Designing an antibody Fv against PilZ

The target is the pilus assembly protein PilZ from Pseudomonadota, or possibly one domain of it. The site is a surface of strands and loops where hydrophobic side chains lie among polar and charged ones. Every structure and outcome described here is computed, and none rests on a binding measurement.

Target sequence: MIDNKRRHPRLKHRAKIRMTVPASAVAVVVDMRDFSETGLFLLCANELIPPIGAVVEVQTTEFDDAPIQTAIVVRVEPDVGFGLEFAAR

Starting antibody: VH: QVQLVQSGAEVKKPGSSVKVSCKASGGTLSDSWVHWVRQAPGQGLEWMGEILVKYGVIDYNQRFKGRVTITADESTSTAYMELSSLRSEDTAVYYCARGPFRPSRGDSEIWGQGTLVTVSS VL: DIVMTQTPLSLSVTPGQPASISCRSSQSLVSIFVPEQLHWYLQKPGQSPQLLIYEVSNRASGVPDRFSGSGSGTDFTLKISRVEAEDVGVYYCMQATHKQPTFGQGTKLEIK

In silico complex, binder last:
């Protein structure tokens, strides 16, 4: 039986990410620590960390017209940032 | 085995509204995107919008700006699409589809049977 | 909006012969986060659409291996190595990489 829950490796990639919380309409740019096929980790001050379960939109600032990806906050690391899991389509 | 069962065909007058339902049986909608897609007679597929039911995230095709309202009721596993200010060019078959989890997660995409909405004076 | 352009718009194919359908997007479908969300659907006569190929090249469950997808960026192809009578219908590509998913115009496949 194929196990479709195999963990994906985390890759380090320095990028500035535009994060938007749809409920607030405020966008901020934060640093990405790492990412995988299923999620990413964003570095930010505690004041910017959304609660676990919050819906966010993320977009790399590396390219014009980069795709916007919906994600859910699944982990918080105080004083470091938070982890996101992509809302798969 | 999950199935999506849609409400029956409707005949509507221009200027009115229609609300199509899409019920999941044998499963749930709560962890899935539900998409609404329409197809006018003899034409291709047109995406109308979507909802991620668990989190209430909703996106609309801007072409329908303000005329489409998508909702869901998790307790009944039912999604709804309401199209207002109907015009004759809104005559179409309306489909709901539960989008895939990434297939590596064991789910596949499922489509409802379609609902014919006819708009005529 | 991302425009998806399919060619040809119709095919008439002798059974057992190959078929190829092209899909071109007006913008790149490459994402740094997720695989390219380019999918292929078949709508058989009188039926709802069904997923054939997801994320460019992966066959959906139950899809025969005579169907294959390829491409990247803006140019994508669906191939049927040997067309069978059951393959009749309209084929659509669809992108979901960008915020508003869009379908191609469709390619009608008929048996001659």
């Amino acid at each position: 039986m194929i196990d479709n829950k195999r963990r994906h490796p985390r890759l380090k990639h320095r990028a500035k990410i535009r994060m938007t919380v749809p409920a607030s309409a405020v966008a901020v740019v934060v640093d990405m620590r790492d990412f995988s096929e299923t999620g990413l980790f964003l570095l930010c001050a505690n004041e910017l960390i959304p609660p676990i379960g919050a819906v966010v939109e993320v977009q790399t600032t590396e390219f014009d017209d980069a795709p916007i990806q919906t994600a859910i906050v699944v982990r918080v690391e105080p004083d470091v940032g938070f982890g996101l899991e992509f809302a798969a389509r | 085995q999950v199935q999506l069962v849609q409400s029956g065909a409707e005949v509507k007058k221009p200027g009115s509204s229609v609300k199509v339902s899409c019920k999941a049986s044998g499963g749930t909608l709560s962890d899935s995107w539900v998409h609404w897609v329409r197809q006018a007679p003899g034409q291709g597929l047109e995406w109308m919008g979507e909802i991620l039911v668990k989190y209430g995230v909703i996106d609309y095709n801007q072409r329908f700006k303000g005329r489409v309202t998508i909702t869901a009721d998790e307790s009944t596993s039912t999604a709804y699409m309401e199209l207002s200010s109907l015009r004759s060019e809104d005559t179409a078959v309306y489909y709901c589809a539960r989008g895939p989890f990434r297939p590596s997660r064991g789910d596949s995409e499922i489509w409802g049977q379609g609902t014919l909405v006819t708009v005529s004076s | 909006d991302i425009v998806m352009t399919q060619t040809p718009l119709s095919l008439s194919v002798t059974p057992g012969q190959p078929a190829s359908i092209s899909c071109r997007s007006s913008q790149s479908l490459v994402s740094i986060f997720v695989p390219e969300q380019l999918h292929w659907y078949l709508q058989k006569p009188g039926q709802s659409p069904q997923l054939l190929i997801y994320e460019v090249s992966n066959r959906a469950s139950g899809v025969p291996d005579r169907f294959s997808g390829s491409g990247s960026g803006t140019d994508f192809t669906l191939k049927i190595s040997r067309v069978e009578a059951e393959d009749v219908g309209v084929y659509y590509c669809m992108q979901a990489t960008h915020k508003q998913p869009t379908f191609g115009q469709g390619t009608k496949l008929e048996i001659k």

Residues are numbered sequentially along each chain, not by an antibody scheme. Binder residues carry the label VH or VL, and unlabelled residues belong to the target.

In the starting model, CDR-L1 lies against a largely hydrophobic patch that includes I17, L40, F63 and F86. CDR-L3 rests on P67 and forms a salt bridge from VL K99 to E57. VH W33 and VH E50 hold the end of the target chain at R89, while CDR-H2 also covers V55 and I72. This design is the first running best.

1. VL I32, in CDR-L1, rests against T60 and F63. What does the aromatic substitution VL I32F do? Predicted affinity stays about level, and the running best is unchanged. The ring keeps T60 and exchanges F63 for M32 and F35, while VL F33 picks up Q69. One set of hydrophobic contacts seems to be worth about as much as the other.

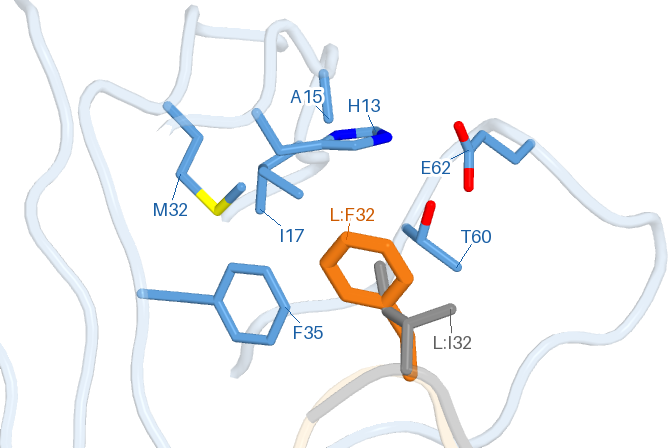
VL I32F, with the old side chain in gray, the new one in orange, and target residues including M32, F35 and T60 in blue. These views use one predicted model apiece and draw its polar contacts as dashes; the text goes by what most predictions agree on, which may be fewer bonds.

2. In CDR-H3, VH P100 grazes A88 and R89, and VH G106 has no lasting target contact. How does VH P100A/G106R fare? The variant is predicted to bind worse, and it cannot be placed reliably on the target. Proline and glycine both shape backbones, so an altered loop is a plausible cause, though neither substitution is tested alone.

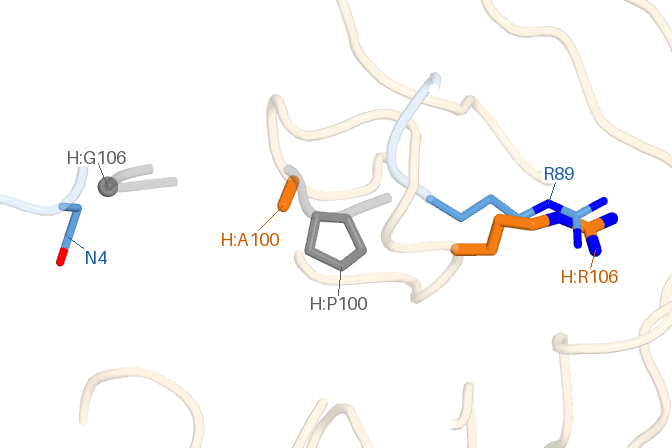
VH P100A/G106R laid onto the earlier design's pose, with N4 and R89.

3. VL S31, in CDR-L1, only brushes P67. What follows from making it hydrophobic with VL S31V? Predicted affinity falls, and the modelled complex is too uncertain to show new contacts. Valine branches close to the backbone and its side chain cannot hydrogen-bond, either of which may suit this spot poorly.

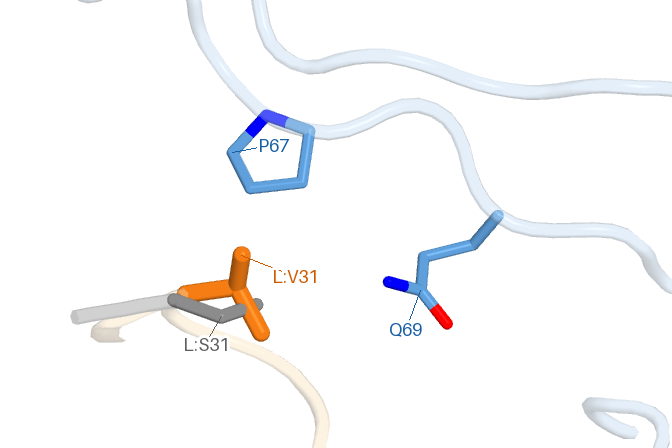
VL S31V beside P67 and Q69.

4. VL H98, in CDR-L3, lies on P67 and hydrogen-bonds to R89 through its backbone, while VH I58 in CDR-H2 makes no steady contact. What of VH I58A with VL H98Y? The pair comes out behind in the prediction, with no dependable binding geometry. Tyrosine might crowd P67, or alanine might leave CDR-H2 less well supported.

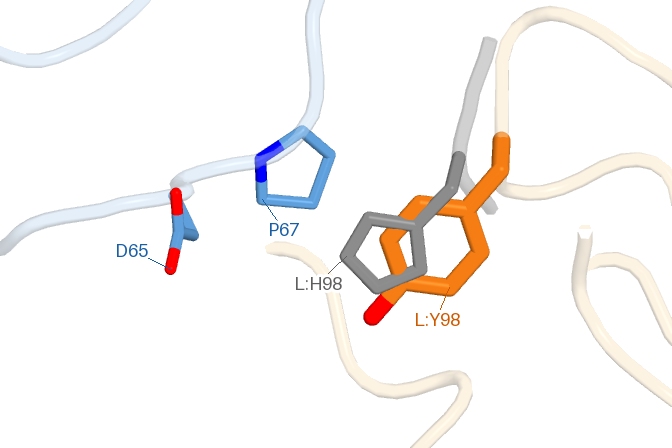
VL H98Y near D65 and P67.

5. VH S104 in CDR-H3 skims K5, and VL Q27 in CDR-L1 has no regular target partner. Does combining VH S104H with VL Q27D matter? The combination is expected to hurt. No clear arrangement emerges for the complex, and the sparse original contacts do not explain the loss.

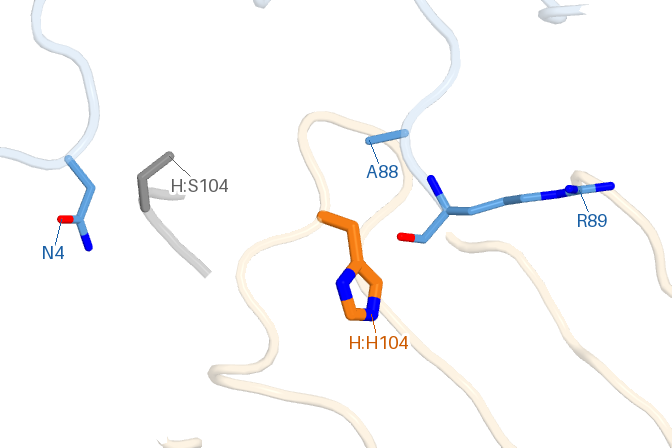
VH S104H laid onto the earlier design's pose, with N4, A88 and R89.

6. What if that same serine, with its faint touch on K5, becomes asparagine in VH S104N? Predicted binding is much the same, so the serine stays. The asparagine hydrogen-bonds to E37, VH F101 meets A87 and VL A96 packs against R89, but VL H98 loses its backbone bond to R89. The gains and the loss may cancel.

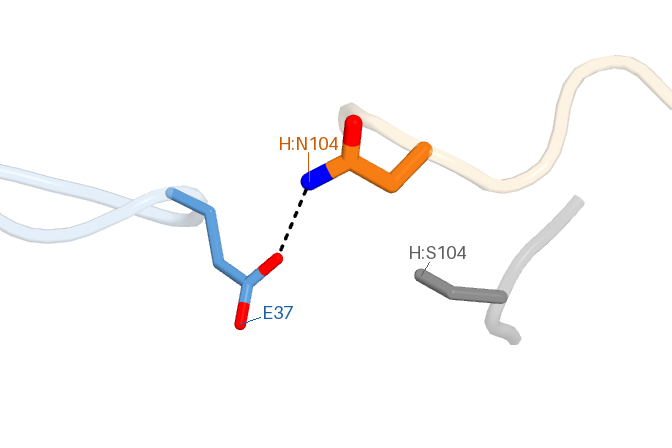
VH S104N and E37, with the old binder laid onto the new pose.

7. VL I32 contacts T60 and F63, while VL K99 pairs with E57 and bonds to R89 through its backbone. Where does VL I32L/K99V lead? Predicted affinity falls steeply, leaving no trustworthy model of the interface. Valine cannot form the salt bridge, which makes it the likelier cause, although the leucine may contribute.

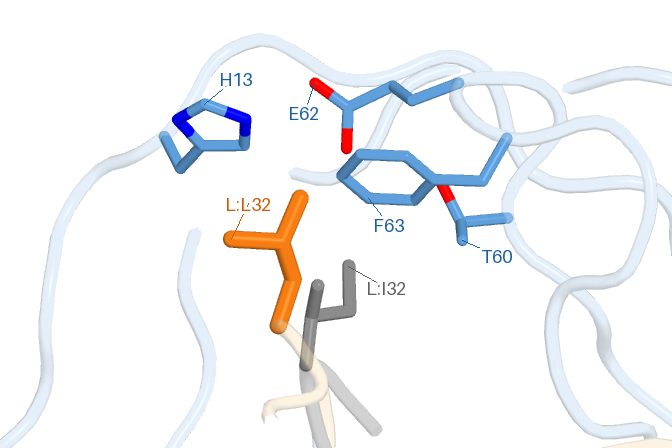
VL I32L among H13, T60, E62 and F63.

8. Back at VL S31, at the edge of P67, what does the acidic substitution VL S31D bring? The variant is predicted to bind far better and becomes the running best. Aspartate packs against P67 and hydrogen-bonds to Q69. Elsewhere, VL F33 gains M32, and VL K99 gains I68 while giving up its backbone bond to R89. The carboxylate probably anchors CDR-L1 through a polar partner that serine reaches poorly and a valine side chain cannot bond to.

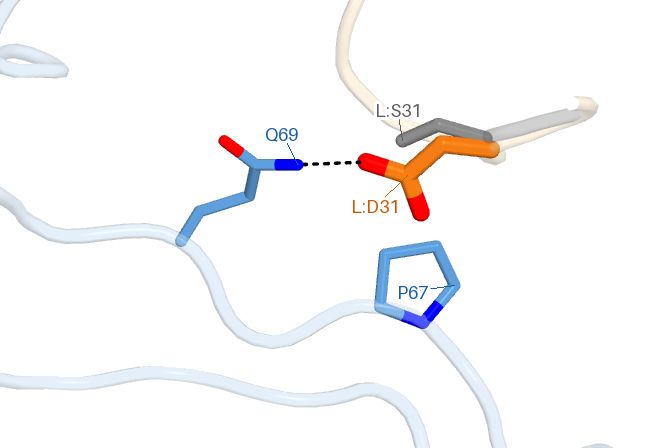
VL S31D beside P67 and Q69.

9. VH F101, in CDR-H3, lightly touches A88 and R89, and VL I32 now sits on T60. How do VH F101S and VL I32F work together? They come out behind in the prediction. The serine finds no stable contact, while the new ring reaches H13, M32 and F35. VH R102 and VH R105 gain bonds to the target backbone, but VH W33 loses its bond to A88 and VH D59 its salt bridge to R89. Since VL I32F alone is neutral in the starting design, suspicion falls on removing the CDR-H3 ring.

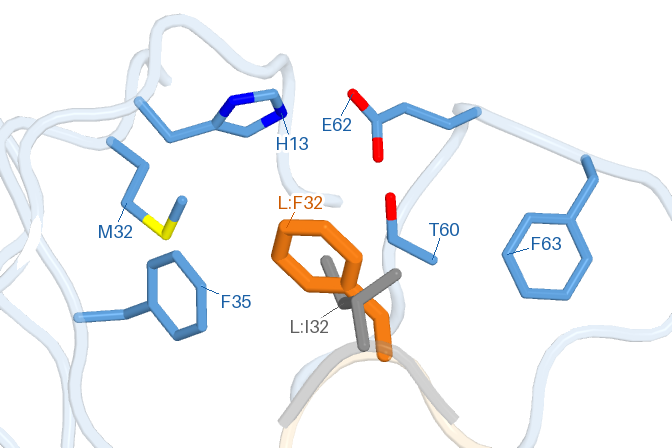
VL I32F with target residues including H13, M32, F35 and T60.

10. VH Y55, in CDR-H2, covers V55 and I72. What happens when VH Y55F removes its hydroxyl? Predicted affinity hardly moves, and the tyrosine is kept. Phenylalanine retains only I72, and VL V34 loses touch with F86. The hydroxyl appears to add little here.

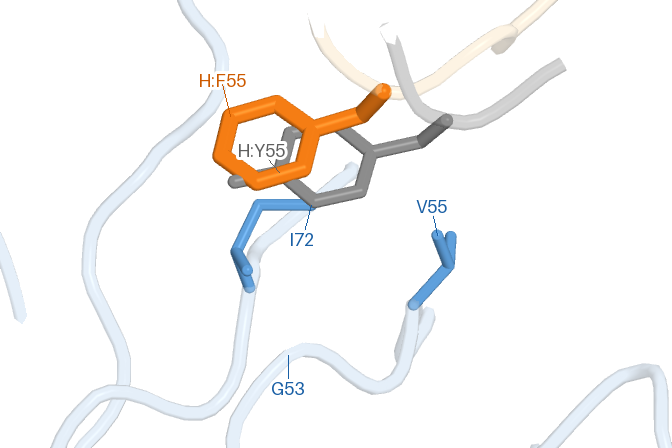
VH Y55F near G53, V55 and I72.

11. In CDR-L1, VL D31 engages P67 and Q69, and VL V34 leans on F86. What is the effect of VL D31S/V34I? The variant is predicted to bind worse. Isoleucine touches both Q69 and F86, but serine scarcely reaches P67 and Q69. The contacts from VL F33 to M32 and from VL K99 to I68 disappear, as does the salt bridge from VH D59 to R89. Given variant 8, losing the aspartate is the probable cause.

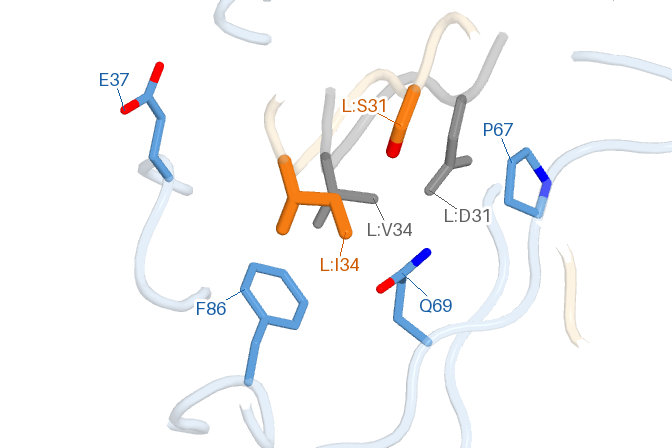
VL D31S/V34I with E37, P67, Q69 and F86.

12. VL K99 pairs with E57 and lies along I68. How does VL K99M, similar in length but uncharged, compare? It comes out far behind in the prediction, with no reliable placement on the target. This single substitution suggests that a long side chain is not enough, and that the positive charge facing E57 is what counts.

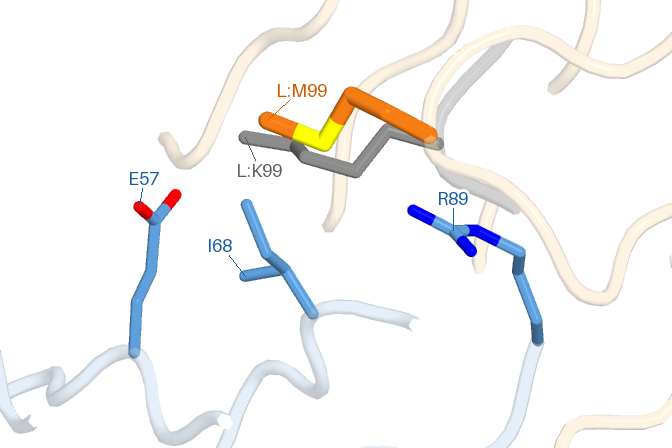
VL K99M laid onto the earlier design's pose, with E57, I68 and R89.

13. Neither VH K54 in CDR-H2 nor VH P103 in CDR-H3 touches the target consistently. What does VH K54G/P103R do? Predicted affinity rises, and both substitutions join the running best. The glycine makes no steady contact, and the arginine only grazes A88. VH F101, however, settles onto I72 and A87, and VL F33 trades M32 for Q59. The links from VH D59 to R89 and from VL D31 to Q69 lose their salt bridge and hydrogen bond, respectively. The benefit may come indirectly from loop shape, and it cannot be assigned to either substitution.

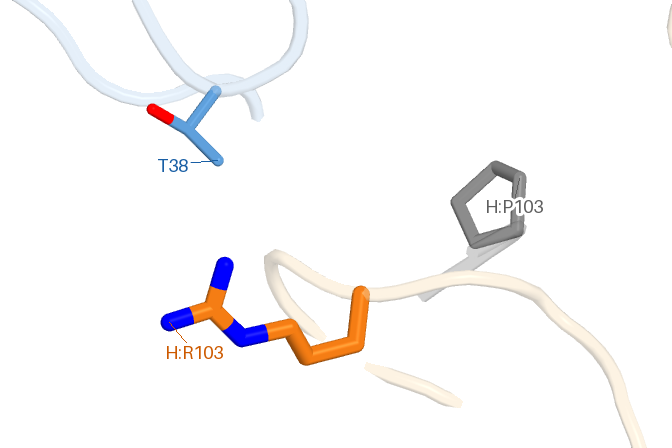
VH P103R and T38, with the old binder laid onto the new pose.

14. VH F101 now lies on I72 and A87, while VL F33 contacts I17, F35, L40, V58, Q59, Q69 and F86. What comes of changing both rings, with VH F101W and VL F33Y? The pair is expected to help and is carried forward. Tryptophan spans I72, E85, F86 and A87, and its backbone hydrogen-bonds to that of A88. Tyrosine hydrogen-bonds to H13 and E62 and also packs against M32, F35, L40, T60 and F86. VL D31 regains its bond to Q69, and VL I32 shifts from T60 to E62. A broader ring and a hydroxyl that reaches the patch's polar rim could each contribute.

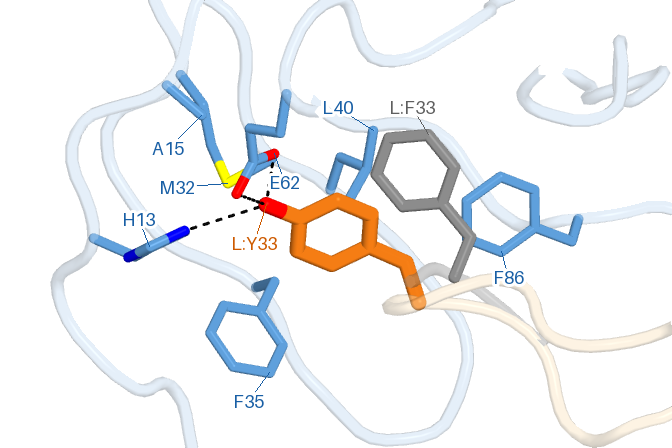
VL F33Y with target residues including H13, M32, F35, E62 and F86.

15. VH W101 covers I72 and the stretch from E85 to A88, and VL K99 engages E57, I68 and, once again, R89. How does VH W101F with VL K99G turn out? Predicted affinity falls sharply, and the new contacts cannot be read with confidence. Losing the lysine could account for this, as variant 12 suggests, so the cost of the smaller ring remains unknown.

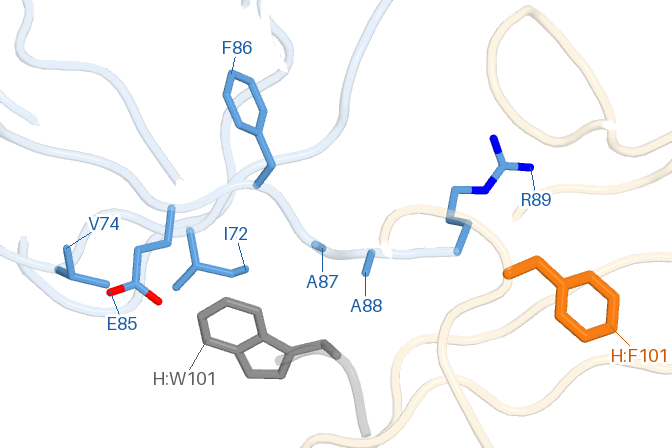
VH W101F laid onto the earlier design's pose, with target residues including I72, E85, F86 and A87.

16. In CDR-L3, VL P101 rests against R89, close to VL K99 and its partners E57, I68 and R89. What about VL K99L/P101Y? This variant is predicted to bind far worse and has no well-defined position on the target. Leucine leaves E57 without its charged partner, the likely problem, and tyrosine may also disturb the loop beside R89.

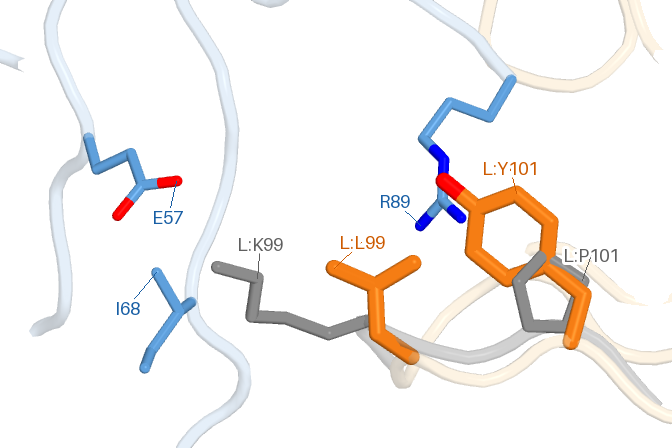
VL K99L/P101Y laid onto the earlier design's pose, with E57, I68 and R89.

The best design overall is variant 14, which carries VH K54G/F101W/P103R and VL S31D/F33Y. It is predicted to bind far better than the starting antibody, and its interface is modelled with confidence.

Final sequence: VH: QVQLVQSGAEVKKPGSSVKVSCKASGGTLSDSWVHWVRQAPGQGLEWMGEILVGYGVIDYNQRFKGRVTITADESTSTAYMELSSLRSEDTAVYYCARGPWRRSRGDSEIWGQGTLVTVSS VL: DIVMTQTPLSLSVTPGQPASISCRSSQSLVDIYVPEQLHWYLQKPGQSPQLLIYEVSNRASGVPDRFSGSGSGTDFTLKISRVEAEDVGVYYCMQATHKQPTFGQGTKLEIK

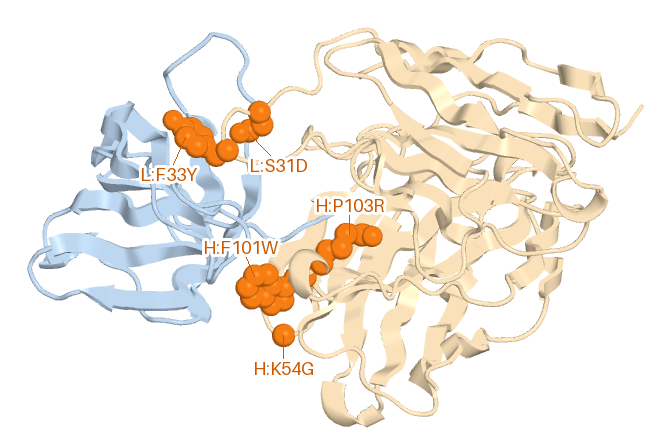
The final complex, with the target in pale blue, the binder in pale orange, and side chains that differ from the start as orange spheres.

Against this target, the predictions most strongly favor two charged residues: lysine at VL 99, facing E57, and aspartate at VL 31, beside P67 and Q69. They also favor aromatic rings on two surfaces, with tyrosine at VL 33 joining hydrophobic packing to hydrogen bonds with H13 and E62, and tryptophan at VH 101 covering I72 and E85 to A87. These two are supported only as a pair, as are glycine at VH 54 and arginine at VH 103. In the final model, VH W33, VH E50 and CDR-L3 surround R89, and VH R102 pairs with E85, although no variant tests those three VH residues.

Phenylalanine appears tolerated at VL 32 or VH 55, as does asparagine at VH 104, each without predicted gain. The predictions argue against an uncharged residue at VL 99 or valine at VL 31 and, less certainly, against removing the ring at VH 101 or replacing VH P100 and VH G106 together.